Variants of a nanobody against a Bacteroidales immunity protein

Our target was immunity protein 26 of a polymorphic toxin system from Bacteroidales, with this sequence: MAKRIITRIGDVFEVQLDNCKKYIQYIANDMTQLNSNVIRAFVEEYPLGYSPILENITAGKVDFYAHTVLRWGIQSGLWYKVGRISFEEDVNVLFRTYDEDGYVPVSKRWLVWKINQPMKFVGELRGENRDAEIGLVINPDEIFERIKSGVYKTRFPCF

The starting binder was a nanobody of 119 residues: QVQLQESGGGLVQPGGSLRLSCAASGFTLINFINRWVRQAPEKGLEWVSMIFGKGSNKYYKDSVKGRFTVSRDNAKNTLYLQMNSLKPEDAAQYYCATIDVSDDQVEYRGQGTQVTVSS

Computed backbone of the complex, before any changes:
């Protein structure tokens, strides 16, 4: 039997850390490469007892973008929905992957793409391509860890 | 009609191995995100392993890393979990689950297969 958790683009989720809380927003499904949810995570921290206004949260500075499965974060108790702010903007974020035969610690054979756009082989990362986010579906535990500590533990080549 | 059917569970001694299978019908596993979850009477439901995309993006819960291997045979539309060096704490009902994020994020899950580890 199928079990349903309803999420909609624009949904805002609260992430409770040890001493503060932070927010993420569901902004797209990227169906060209990873068939997954795309989120943005906001920089601003809030006290645990404070209830910020959603419009202020989503007007804030973005820390990072990522592909993930929002449903699994909800099921695991890593975040919960606090509301929804409509999101219809095109986002100019880039994602990167590499064209190697298995894992390598460093690659010079990169591909980049924007949400729902085809991949483009670029070879070495130059200019704005050096800002591309990791092109993997990041499990919710790793999203939580990046929100908490600023880094992923997932193994991915350097450029 | 979407169906997932797990098999391969059973009784094993500590340190032993089992290979779980999950046969999918009514959809193609490669177009979905796939995972293994387990439920023991004392611990509730927990994720074990995940496989994404064309199979190169894999995750493991720390407690099973290095002992368990997830894989998928796309031609047979079957997900696998190879479990080595089994411990009593691995005893649980194991479920295969899949999600299509383009469709209200509905998650499909099978009936499960029991893994018992006896000392």

The site on the target spanned a helix bearing Arg71, Trp72 and Gln75, the N-terminal loop, and the stretches around Ser36 and Val137. Numbering runs sequentially along each chain, with no antibody scheme. All structures and binding effects here were predicted by computer, not measured. Each design was compared with the best so far, which I'll call the reference.

We began in CDR3 with Gln105His. The glutamine had hydrogen-bonded to target Thr7 and Arg71. The design ranked lower and could not be placed reliably on the target. A rigid ring probably could not reproduce the flexible amide's bonds.

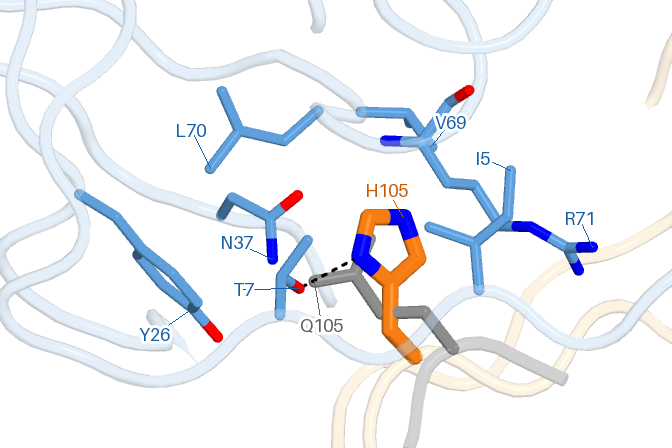
Gln105His, with the old side chain gray, the new one orange, and target residues including Thr7 and Arg71 blue. Only one of the repeated predictions is pictured each time, with dashes for its possible hydrogen bonds; the text goes by what most predictions agree on, which may be fewer bonds.

Tyr59His changed a CDR2 tyrosine that bonded to the backbone of target Val137 and lay against Asn139. It came out level, so the reference stayed. Histidine kept the bond and touched target Leu136 and Thr154, but losses elsewhere may have offset those gains.

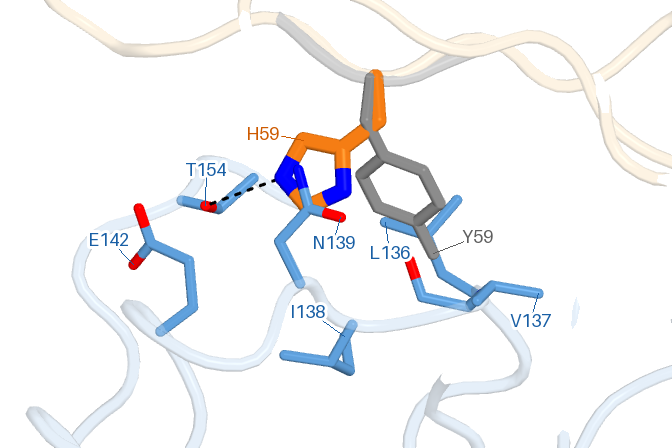
Tyr59His near target Leu136, Val137 and Thr154, with the old binder laid onto the new pose.

Glu107Gly removed a CDR3 side chain that rested on target Arg71 and hydrogen-bonded to Trp72 and Gln75. It came out behind in the prediction. No dependable pose emerged, plausibly because glycine offered that helix nothing to hold.

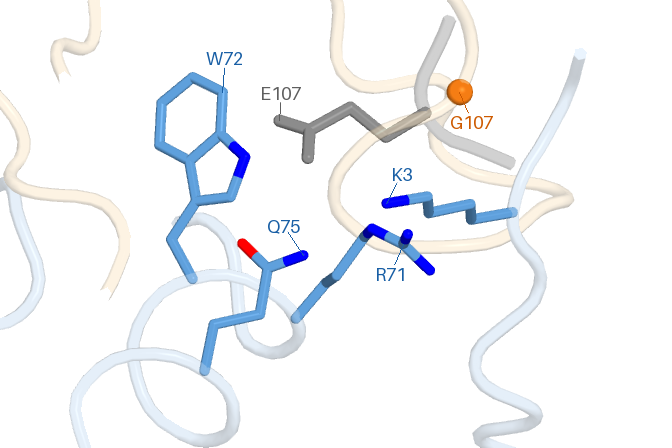
Glu107Gly laid onto the earlier pose, beside target Arg71, Trp72 and Gln75.

Arg35Ile + Glu107Val replaced the same glutamate and a CDR1 arginine that also contacted target Trp72 and Gln75. The pair ranked lower, with its placement uncertain. Neither new side chain could form hydrogen bonds, though their effects could not be separated.

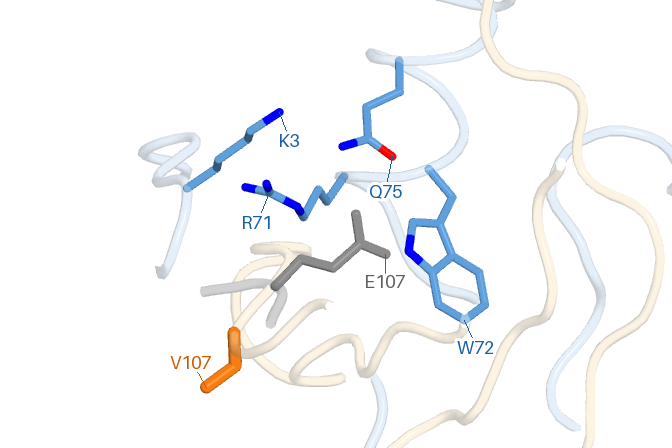
Glu107Val overlaid on the earlier pose, near target Arg71, Trp72 and Gln75.

Phe52Thr exchanged a CDR2 ring lying against target Trp72 and Val137 for a small polar group. This design ranked higher and became the reference. Threonine still touched target Val137, and the backbone of binder Ile30 gained a bond to target Asn35, although binder Arg35 lost its bond to target Gln75. Less bulk may have let the loops settle differently.

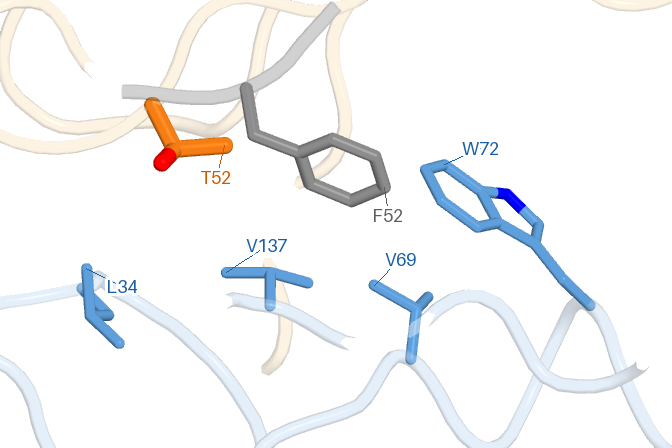
Phe52Thr among target Leu34, Trp72 and Val137.

Val101Leu + Asp104Glu lengthened two CDR3 residues. The valine had nestled against target Met31 and Ser36, and the aspartate had formed a salt bridge with target Arg4. The design came out behind, without a trustworthy pose. Both mutations conserved the chemistry, so shape at either position was the likely problem.

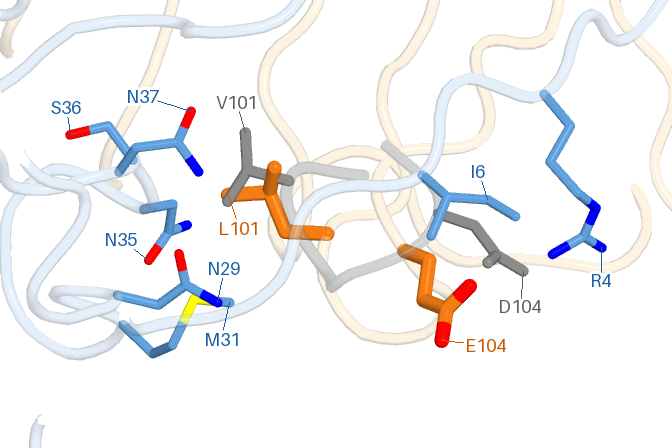
Val101Leu + Asp104Glu with target Arg4, Met31 and Ser36.

Next came Asn57Ser + Asp103Glu. The CDR2 asparagine had grazed target Leu34, while the CDR3 aspartate held target Thr7 through its backbone. The ranking hardly moved, and neither mutation was kept. The backbone bonds survived, serine made only glancing contacts, and the glutamate's new contact with target Arg8 apparently added little.

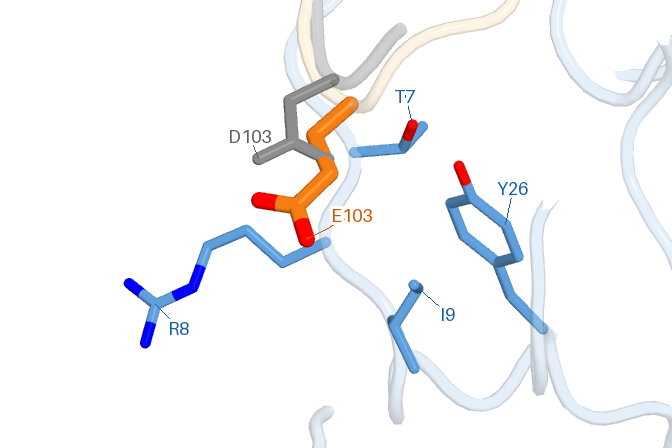
Asp103Glu beside target Thr7 and Arg8.

Asp104Arg reversed the charge of the residue paired with target Arg4. The prediction put it behind the reference and left its pose unresolved. Repulsion between the two arginines, or the added length, could explain that.

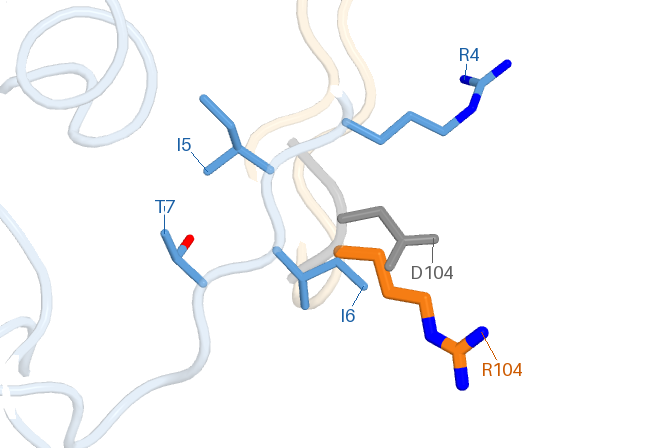
Asp104Arg near target Arg4 and Ile6.

Ile99Thr + Val101Gln made two hydrophobic CDR3 residues polar. The isoleucine had leaned on target Arg71, the valine on target Met31 and Ser36. This design ranked far lower, and no reliable complex appeared. One or both positions probably needed a snug nonpolar side chain.

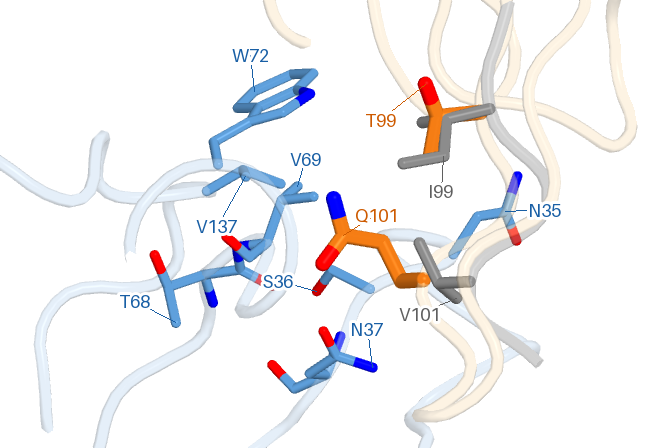
Ile99Thr + Val101Gln laid onto the earlier pose, near target Ser36, Val69 and Trp72.

Glu107Trp put a large ring where glutamate had met target Arg71 and Trp72. It came out far behind, with no settled placement. Bulk seemed a poor substitute for an acid next to a positive charge.

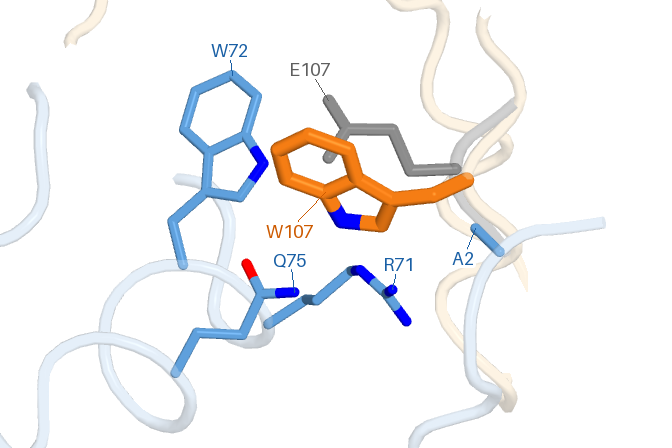
Glu107Trp superimposed on the earlier pose, with target Arg71, Trp72 and Gln75.

Tyr59His then returned, now alongside binder Thr52, where the tyrosine only brushed target Val137. It ranked higher and was carried forward. Histidine hydrogen-bonded to target Glu142, and binder Met50 regained contact with target Asn139. The change at position 52 had apparently left tyrosine with little to lose and given histidine a new partner.

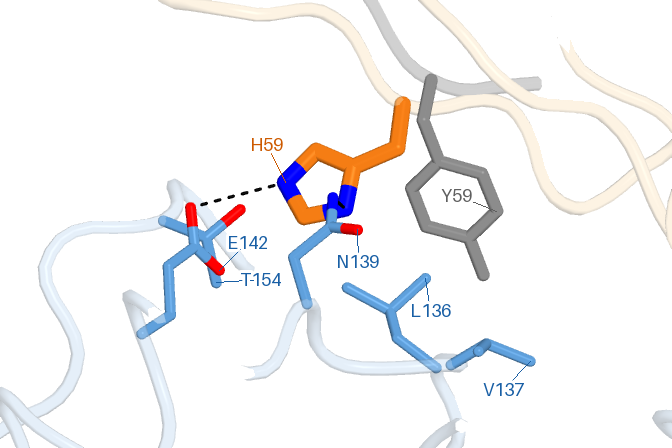
Tyr59His with target Val137, Asn139 and Glu142.

Asn57Arg altered a residue that by now sat against target Leu34 and Leu136. The design ranked far lower and could not be positioned with confidence. Since serine had been tolerated in an earlier pair, the likely trouble was a long, charged chain beside two leucines.

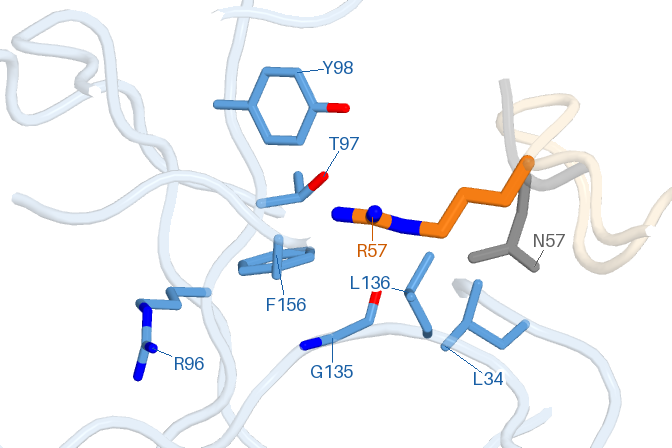
Asn57Arg laid onto the earlier pose, near target Leu34, Arg96 and Leu136.

Tyr108Arg replaced a CDR3 ring resting on target Ala2. It came out behind. Arginine found no lasting partner, and the bond from binder His59 to target Glu142 disappeared, suggesting that the tyrosine had helped steady the whole pose.

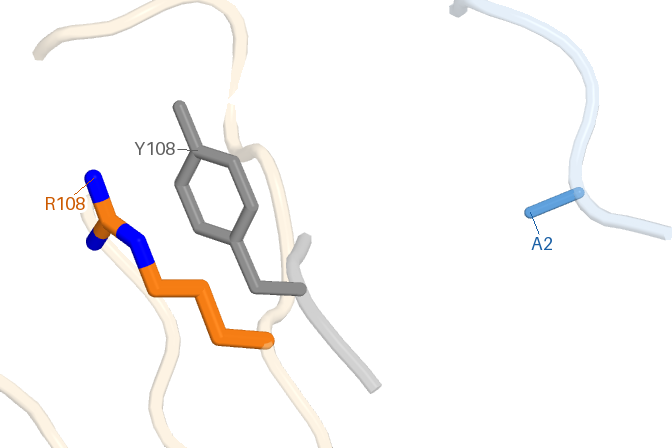
Tyr108Arg beside target Ala2.

Ile99Leu moved the branch point of a side chain touching target Val69 and Arg71. This design ranked lower. Leucine traded target Val69 for Trp72, while binder Ile33, Met50 and Val101 lost contacts. Shape seemed to matter here even with hydrophobicity preserved.

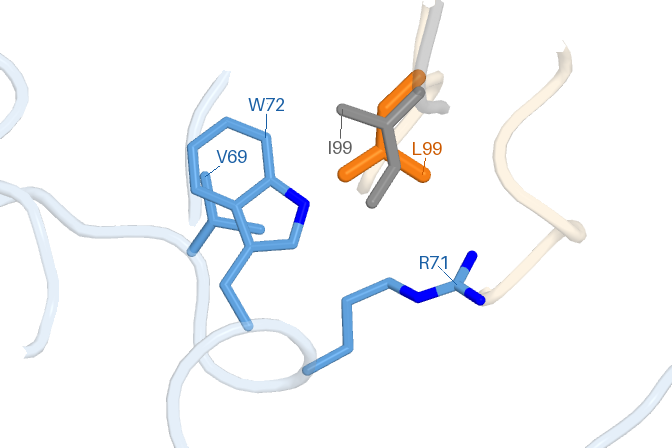
Ile99Leu among target Val69, Arg71 and Trp72.

Met50Thr + Gly55Arg changed two CDR2 positions. Methionine had stretched across target Trp72, Val137 and Asn139, whereas glycine had no consistent contact. The pair came out far ahead and became the reference. Threonine only skimmed target Trp72, arginine reached target Met119, and binder His59 settled against target Glu142. Relief of crowding, the added reach, or both may have helped, but neither mutation was tried alone.

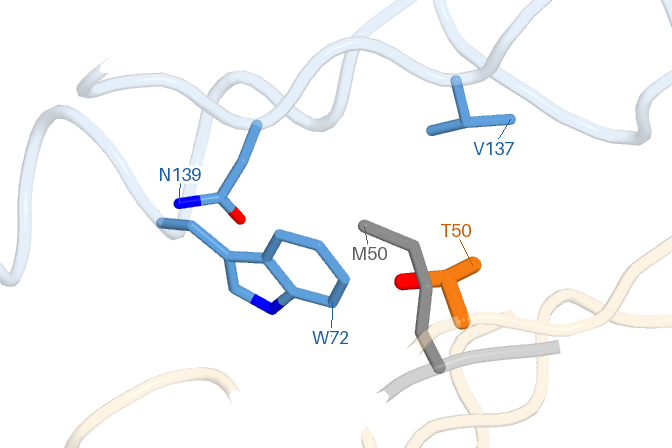
Met50Thr with target Trp72, Val137 and Asn139.

Asp104Thr put a neutral residue in place of the acid paired with target Arg4. It ranked about the same and was not kept. Threonine made only faint contact with target Arg4 and Ile6, so the salt bridge appeared dispensable when the replacement was small and uncharged.

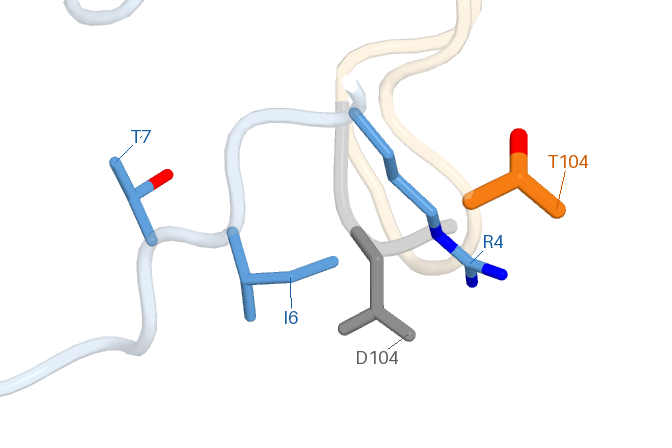
Asp104Thr near target Arg4, Ile6 and Thr7.

Glu107Leu replaced a glutamate that now formed a salt bridge with target Arg71 as well as bonding to Trp72. It ranked far lower, with no clear pose. Like glycine, valine and tryptophan, leucine lacked the carboxylate that this helix seemed to favor.

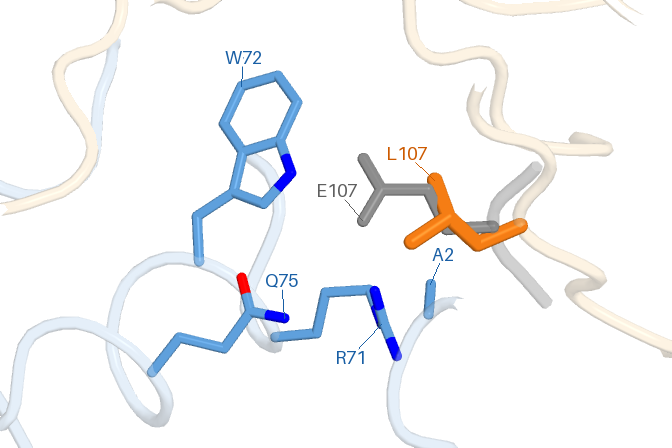
Glu107Leu laid onto the earlier pose, beside target Arg71, Trp72 and Gln75.

The best design overall carried Met50Thr + Phe52Thr + Gly55Arg + Tyr59His. It ranked far higher than the start, with a confidently predicted interface. Here is its sequence: QVQLQESGGGLVQPGGSLRLSCAASGFTLINFINRWVRQAPEKGLEWVSTITGKRSNKHYKDSVKGRFTVSRDNAKNTLYLQMNSLKPEDAAQYYCATIDVSDDQVEYRGQGTQVTVSS

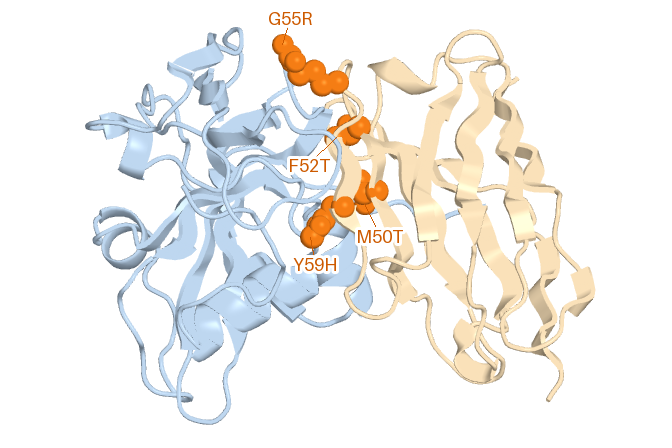
The whole final complex, with the target pale blue, the binder pale orange, and side chains that differ from the start as orange spheres.

So what does this target want? In the binder's CDR3, the predictions favored an acid at 107 facing target Arg71 and Trp72, and glutamine at 105 bonding to target Thr7, Asn37 and Arg71. They preferred isoleucine at 99 and tyrosine at 108. Valine at 101 also looked worth keeping, though it was only ever changed with another residue.

In CDR2, they favored a small threonine at 52, which ended up bonding to target Leu34 and Asn35, and with it histidine at 59 facing target Glu142. Threonine at 50 and arginine at 55 were favored as a pair. Binder positions 103 and 104 allowed some latitude. The changes to avoid, on these predictions, were arginine at 57, 104 or 108, histidine at 105, reshaping the hydrophobic residues at 99 and 101, and, most consistently, removing the acid at 107.